Side-chain swaps in a minibinder against a DUF550 protein

The target is a DUF550 domain-containing protein from Enterobacterales.

Target sequence: MWNAWTASRDAMLQGGQPVSNRDELPEEKGASLQLRNLIRRRHAEWSDATFGNVGPVGPLKHLSKEALEAAAEPDDLSEWADMQFLLWDAQRRAGISDGEITAAMEEKLKVNMARQWPEPKDGEPRLHIKADQQQEHK

Starting binder sequence: SKAEREARDYRLMLQILNIAEDIVDNPKSRESVLSKAETALSLAEQIANPQQRKLYITLTDSVAADGIQKVEKAAAQ

Modelled complex:
Amino acid sequence: MWNAWTASRDAMLQGGQPVSNRDELPEEKGASLQLRNLIRRRHAEWSDATFGNVGPVGPLKHLSKEALEAAAEPDDLSEWADMQFLLWDAQRRAGISDGEITAAMEEKLKVNMARQWPEPKDGEPRLHIKADQQQEHK
Amino acid sequence: SKAEREARDYRLMLQILNIAEDIVDNPKSRESVLSKAETALSLAEQIANPQQRKLYITLTDSVAADGIQKVEKAAAQ
């Protein structure tokens, strides 16, 4: 790991919200998860009532646009909330269960951890080093 | 103490969330929704942490409004 700290810690500090890495009481952890799941269910209900029976492609294209808006205003929590809702809705409309995405995320994390990554350039997408291209420098 | 207030706050939050879920899943009548919302609001007002108090008051109001709308839509046939 050539960059030791996590981007999410820096983004949360920059956005004014602390990244929680303290131990939580079981009740605190349970309430936070229960609230998140309730909001997710209410959003799904609203999305079905508002947009009807549509597939995941619309929400995914909207998410792509929203991500660029959030990159322009990373301190704006409303942009982050919009991205989370769009991703949840696209996943649901694609018929992907939480178990399925969790397994896919673990496998992808394993793959990404085995790759080589150049020194990050702040503000630019991160690209891994391909095996047939010796990265000598930047 | 701070630890006692935090533990009490989290118990209140769990109670409120159980009521909110019942309204979302089972909004039987306008009267039932308003009665449950009143209970949840009374609990939310007891939350000591002001940011959490505001969040749970806002949640309760929103969930109740949605529940009433569901009941009224169902009655309108």

Nothing here rests on measurement; every structure and every effect on binding is predicted.

1. The first mutant swaps Glu72 to Lys in binder helix 3, where the glutamate has no steady contact with the target. Judged against the parent sequence, here the starting binder, its predicted hold is firmer. Lys72 makes no steady contact either, although binder Leu14 now rests against target Gly30. The charge reversal may act indirectly, but the contacts offer no clear explanation. Lys72 is carried forward.

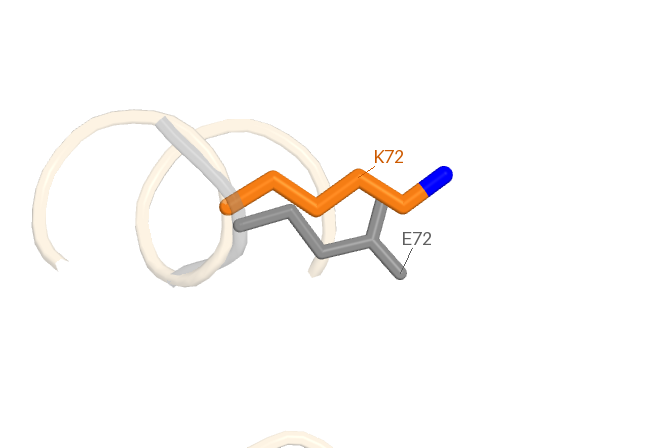
Glu72 to Lys, with the old side chain gray, the new one orange and no target residue near enough to appear in blue. The close-ups each come from a single predicted structure, whose polar contacts are dashed; the text goes by what most predictions agree on, which may be fewer bonds.

2. Ser62 to Leu replaces a small helix 3 residue that hydrogen-bonds to target Arg42. Carrying this swap, the binder is predicted to bind far worse than the parent sequence. No reliable binding arrangement emerges. Leucine cannot form the hydrogen bond, and its bulk probably crowds the arginine. Ser62 stays.

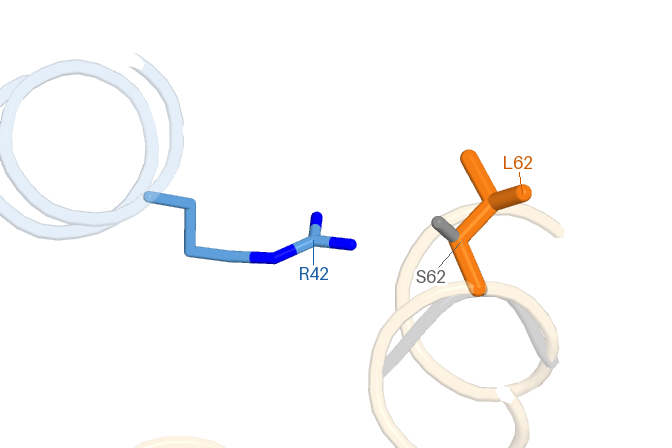
Ser62 to Leu beside target Arg42, with the mutant overlaid on the parent's pose.

3. Leu17 to Arg alters a helix 1 residue that lies against target Ala31, Gln34 and Leu35. Following the swap, the modelled complex shows severely impaired binding. The mutant cannot be placed on the target with confidence. A long, charged side chain is probably a poor match for this largely nonpolar patch, where it would give up water with no acidic partner in return. Leu17 is retained.

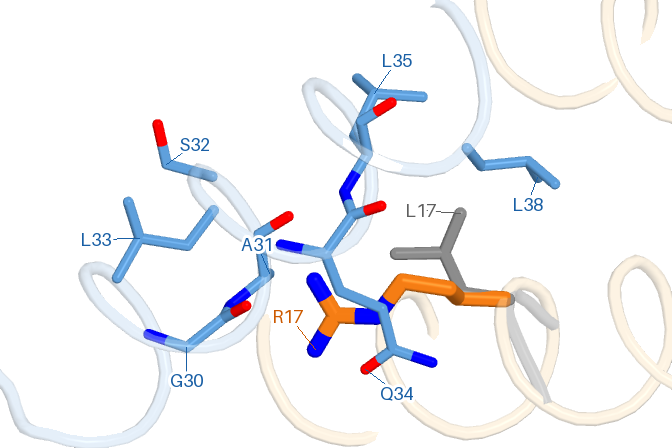
Leu17 to Arg, overlaid on the parent's pose, near target Ala31, Gln34, Leu35 and Leu38.

4. Ala7 to Gln lengthens a helix 1 side chain that only grazes target Leu25. Here the swap keeps predicted binding about steady. Gln7 brushes target Glu27 instead, suggesting a position on the rim, where extra length neither obstructs nor adds much. The swap is not adopted.

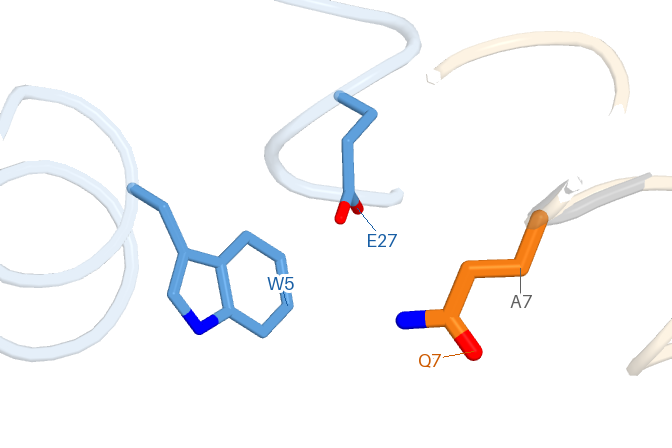
Ala7 to Gln, with target Trp5 and Glu27.

5. Gln51 to Asn shortens a helix 3 residue that has no lasting contact with the target. The modelled interface is plausibly as stable as before. Asn51 also stays clear, so exchanging one amide for another probably changes little that the target encounters. The parent sequence keeps Gln51.

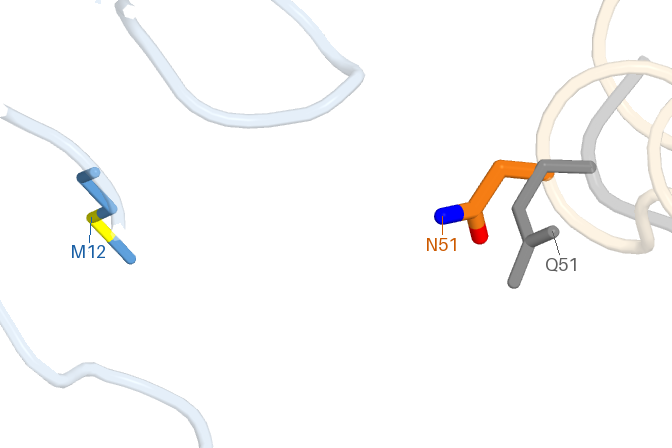
Gln51 to Asn, with target Met12.

6. Val24 to Phe enlarges a helix 1 residue that sits against target Arg42. Relative to the parent sequence, the mutant's computed hold on the target is firmer. The ring reaches across target Leu38, Arg41, Arg42 and Glu45, while binder Tyr10 gains contact with target Leu25 and binder Glu21 with target Leu38. Arginine and glutamate carry their charges on hydrocarbon stems, and a broad ring probably covers these, and the neighboring leucine, better than valine can. Phe24 joins Lys72 in the parent sequence.

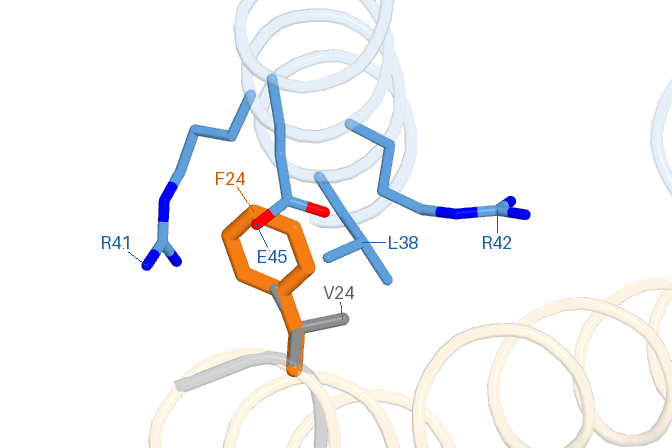
Val24 to Phe among target Leu38, Arg41, Arg42 and Glu45.

7. Leu17 to Phe puts an aromatic ring in place of the leucine nestled against target Ala31, Gln34 and Leu35. With this swap, the binder is expected to bind much worse than the parent sequence. The prediction settles on no trustworthy pose. Both residues are nonpolar, so size and shape are the likely problem: the rigid ring may not fit where leucine does. The swap is discarded.

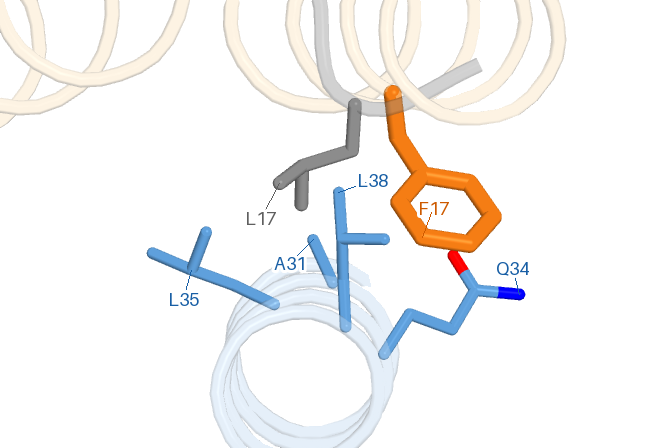
Leu17 to Phe, with target Ala31, Gln34, Leu35 and Leu38.

8. Leu17 to Glu brings an acid to the same position, facing target Ala31, Gln34 and Leu35. After the swap, the complex shows greatly impaired binding in the prediction. Glu17 still touches those residues, but the binder shifts. Its Glu21 gains a salt bridge to target Arg41 and loses its packing against target Gln34, and its Leu59 leaves target Leu38. The cost of partly burying a carboxylate probably outweighs the new ion pair. Leu17 remains.

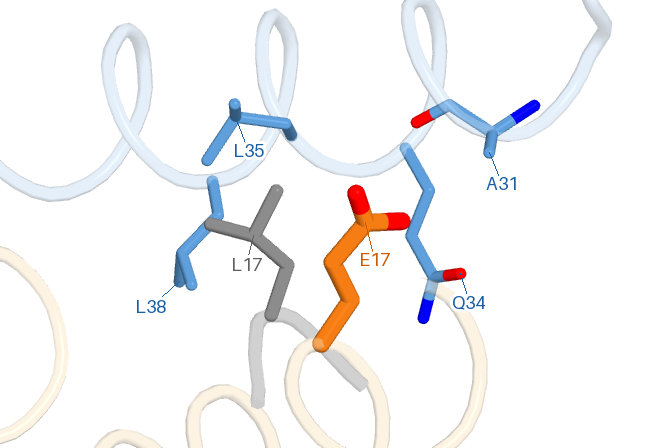
Leu17 to Glu, with target Ala31, Gln34, Leu35 and Leu38.

9. Phe24 to Glu replaces the ring that spans target Leu38, Arg41, Arg42 and Glu45. Here the swap sharply lowers predicted binding. Glu24 touches only Arg42 and Glu45, its charge close to the like charge of Glu45, and binder Glu21 loses contact with target Leu38. The arginines might seem to invite an acid, but repulsion and lost nonpolar cover appear to dominate. Phe24 is kept.

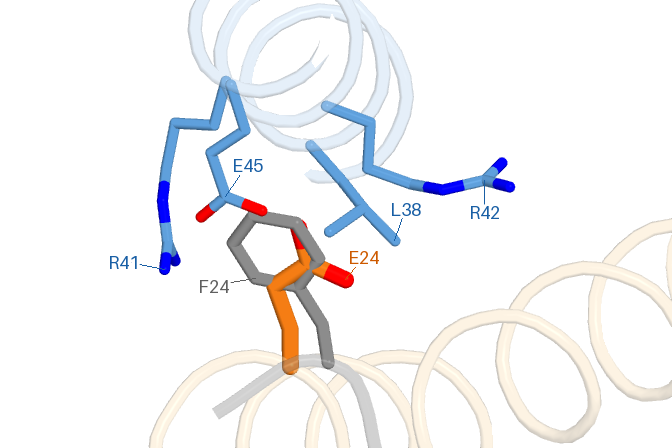
Phe24 to Glu among target Leu38, Arg41, Arg42 and Glu45.

10. This mutant combines Tyr10 to Leu with Leu17 to Gln, both in helix 1. The tyrosine lies along target Leu25, Glu27 and Glu28, and the leucine against target Ala31, Gln34 and Leu35. The resulting interface is predicted to be far less stable. Leu10 keeps Glu27 and Glu28 but misses Leu25. Gln17 hydrogen-bonds to the Ala31 backbone and touches Gln34 and Leu35, while binder Leu59 loses target Leu38. The other mutants at position 17 make the polar glutamine a likely cause, though the two swaps cannot be separated. Neither is kept.

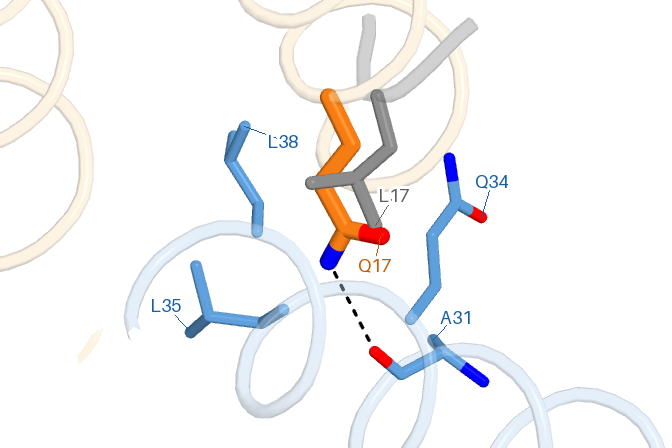
Leu17 to Gln, with target Ala31, Gln34, Leu35 and Leu38.

11. Tyr10 to Glu is paired with Phe24 to Leu, replacing the ring on target Leu25, Glu27 and Glu28 and the ring on target Leu38, Arg41, Arg42 and Glu45. Judged against the parent sequence, the predicted hold is neither firmer nor looser. The pose shifts, and Glu10 rests on target Ala31 and hydrogen-bonds to its backbone. Binder Met13 and Tyr56 gain target Ala31 and Leu35, respectively. Leu24 reaches only the arginines, and binder Glu21 stops packing against target Gln34 and Leu38. Gains near position 10 may offset losses near position 24. The parent sequence stands.

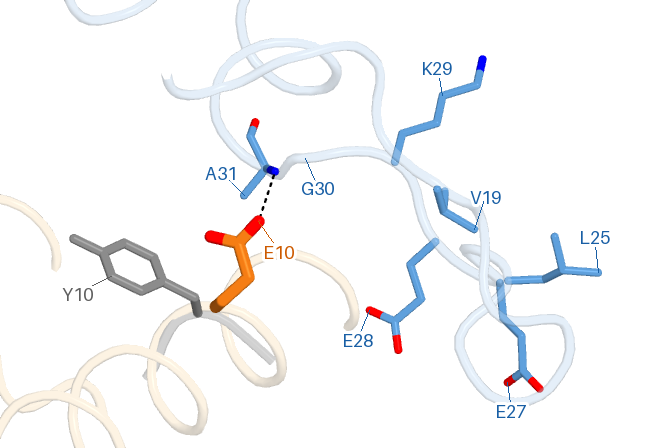
Tyr10 to Glu, with target residues including Leu25, Glu27, Glu28 and Ala31.

12. Thr58 to Ser removes a methyl group from a helix 3 residue without steady target contact. Carrying it, the binder is predicted to bind much like the parent sequence. Ser58 is likewise out of contact. The pose moves and binder Tyr10 parts from target Leu25, which suggests that this contact contributes little. Thr58 stays.

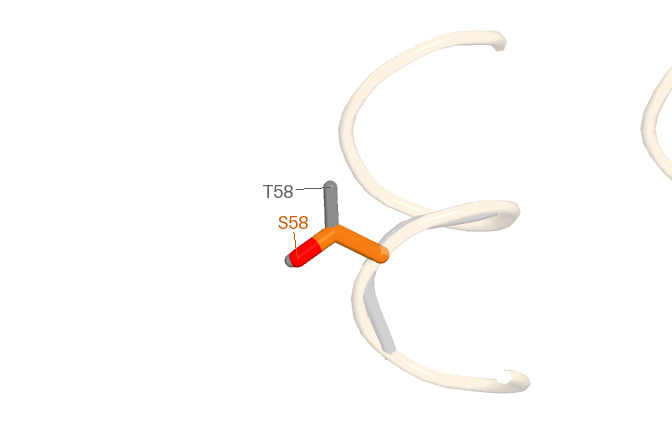
Thr58 to Ser, with no target residue close enough to be drawn.

13. Tyr10 to Glu now accompanies Phe24 to Ile. The tyrosine again starts on target Leu25, Glu27 and Glu28, and the phenylalanine on target Leu38, Arg41, Arg42 and Glu45. Following these swaps, the modelled complex shows essentially unchanged binding. Glu10 meets target Lys29 and Ala31 and hydrogen-bonds to the backbone of Gly30 and Ala31. Binder Met13 gains target Ala31, and binder Leu55 and Tyr56 gain target Leu35. Ile24, however, only skims Arg41 and Glu45; binder Glu21 and Leu59 lose target Leu38, and Glu21 no longer packs against target Gln34. Gains and losses may again cancel, and neither swap is adopted.

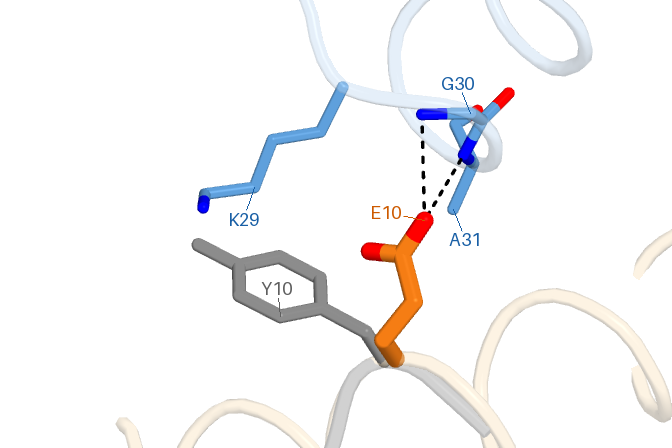
Tyr10 to Glu beside target Lys29, Gly30 and Ala31.

14. Asp25 to Glu extends the helix 1 acid that forms a salt bridge with target Arg41. Here the swap leaves computed binding about where it was. Glu25 preserves the bridge and also lies against the arginine, while binder Tyr10 loses target Leu25. The flexible arginine can apparently pair with an acid of either length. Asp25 is retained.

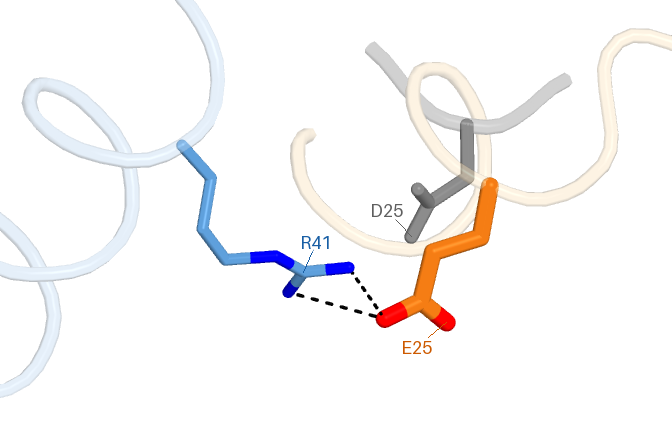
Asp25 to Glu beside target Arg41.

15. Leu17 to Gln is combined with Tyr56 to Arg. The leucine contacts target Ala31, Gln34 and Leu35, whereas the tyrosine, in helix 3, is only loosely in touch with Ala31 and Leu35. The modelled interface after these swaps is much less stable. In a shifted pose, Gln17 touches only Gln34, hydrogen-bonding to its backbone, and Arg56 bonds to the Ala31 backbone and lies on Leu35. Binder Tyr10 trades target Leu25 for Ala31 and binder Leu55 gains target Leu35, but binder Glu21 loses both its hydrogen bond and its packing with target Gln34. The new polar contacts probably fail to replace leucine's fit, although Arg56 may share responsibility. Both swaps are dropped.

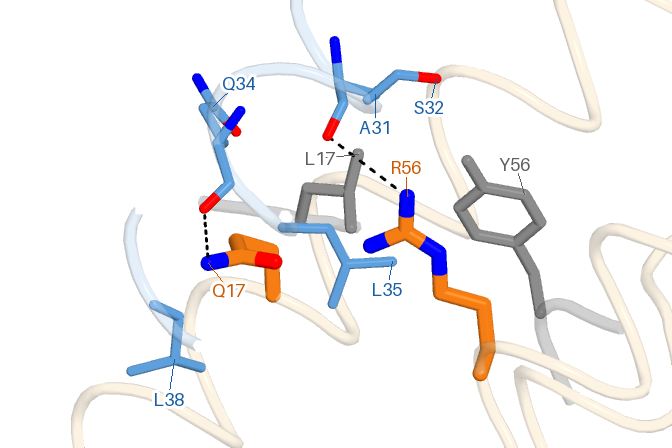
Leu17 to Gln and Tyr56 to Arg, with target Ala31, Ser32, Gln34, Leu35 and Leu38.

16. Tyr10 to Glu comes with Gln46 to Lys. The tyrosine lies along target Leu25, Glu27 and Glu28, while the glutamine, in helix 2, has no steady target contact. Compared with the parent sequence, the mutant's predicted hold is firmer. The pose shifts, with Glu10 resting on target Ala31 and hydrogen-bonding to its backbone; Lys46 remains out of contact. Binder Met13 gains target Ala31, and binder Leu55 and Tyr56 gain target Leu35. Ala31 lies near the start of a target helix, where free backbone NH groups generally welcome a carboxylate. Glu10 may supply such a cap, this time with Phe24 in place, but neither swap is tested alone. Both are carried forward.

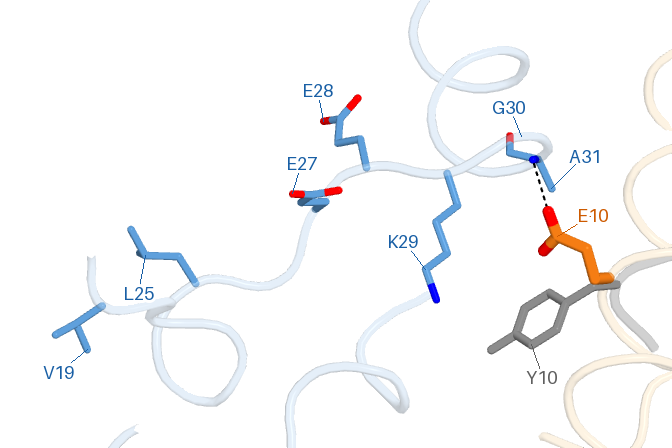
Tyr10 to Glu, with target residues including Glu27, Glu28, Gly30 and Ala31.

17. Tyr56 to Trp and Lys70 to Asn both alter helix 3, where the tyrosine rests on target Leu35 and the lysine forms a salt bridge with target Glu45. Carrying both, the binder is predicted to bind far worse than the parent sequence. Trp56 still contacts Leu35, but the short, neutral Asn70 scarcely reaches Glu45. Binder Asn18 and Glu21 lose their hydrogen bonds to target Gln34, and Glu21 its packing there. The missing ion pair, the larger ring or both could be responsible. Neither swap is kept.

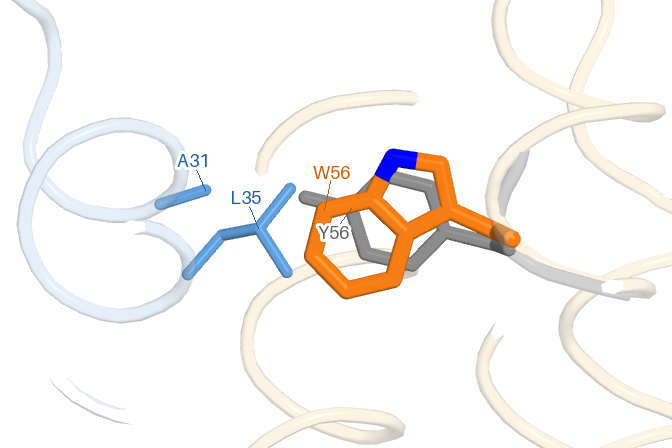
Tyr56 to Trp, with target Ala31 and Leu35.

The best design is mutant 16, which differs from the start by Tyr10 to Glu, Val24 to Phe, Gln46 to Lys and Glu72 to Lys. It is predicted to bind far better than the starting binder, through a confidently modelled interface.

Final binder sequence: SKAEREARDERLMLQILNIAEDIFDNPKSRESVLSKAETALSLAEKIANPQQRKLYITLTDSVAADGIQKVKKAAAQ

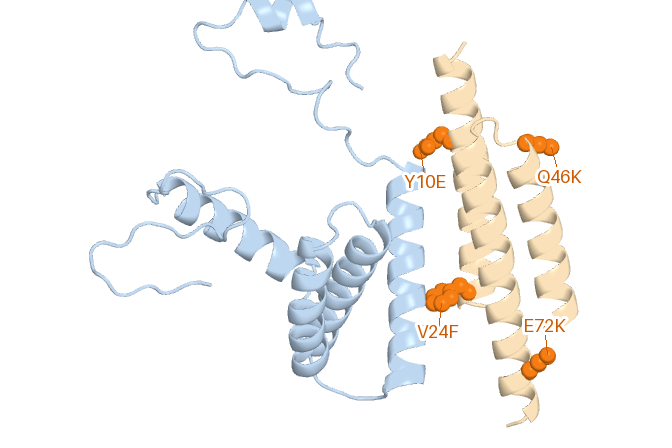
The final complex, with the target pale blue, the binder pale orange and the side chains that differ from the start as orange spheres.

The predictions favor a binder whose helices 1 and 3 cover one face of the target helix running from Gly30 to Glu45. At binder position 17 they favor leucine, against target Ala31, Gln34 and Leu35; every mutant with a charged, polar or aromatic replacement fares far worse. Binder Met13 and Leu14 add nonpolar cover on target Ala31, as Leu55, Tyr56 and Leu59 do on target Leu35. Position 24 favors a broad ring across target Leu38, Arg41, Arg42 and Glu45. An acid there is best avoided, and leucine or isoleucine matches the parent sequence only as tested alongside Glu10.

Around this core, the favored design has polar partners: Glu10 for the backbone of target Ala31, Asn18 and Glu21 for target Gln34, an acid at position 25 for target Arg41, Ser62 and Asp66 for target Arg42, and Lys70 for target Glu45. The predictions argue against a bulky nonpolar residue at position 62, and against combining tryptophan at 56 with loss of the charge at 70. The swaps tried at positions 7, 51 and 58 make little difference, and the lysines at 46 and 72 accompany predicted gains without any steady contact with the target.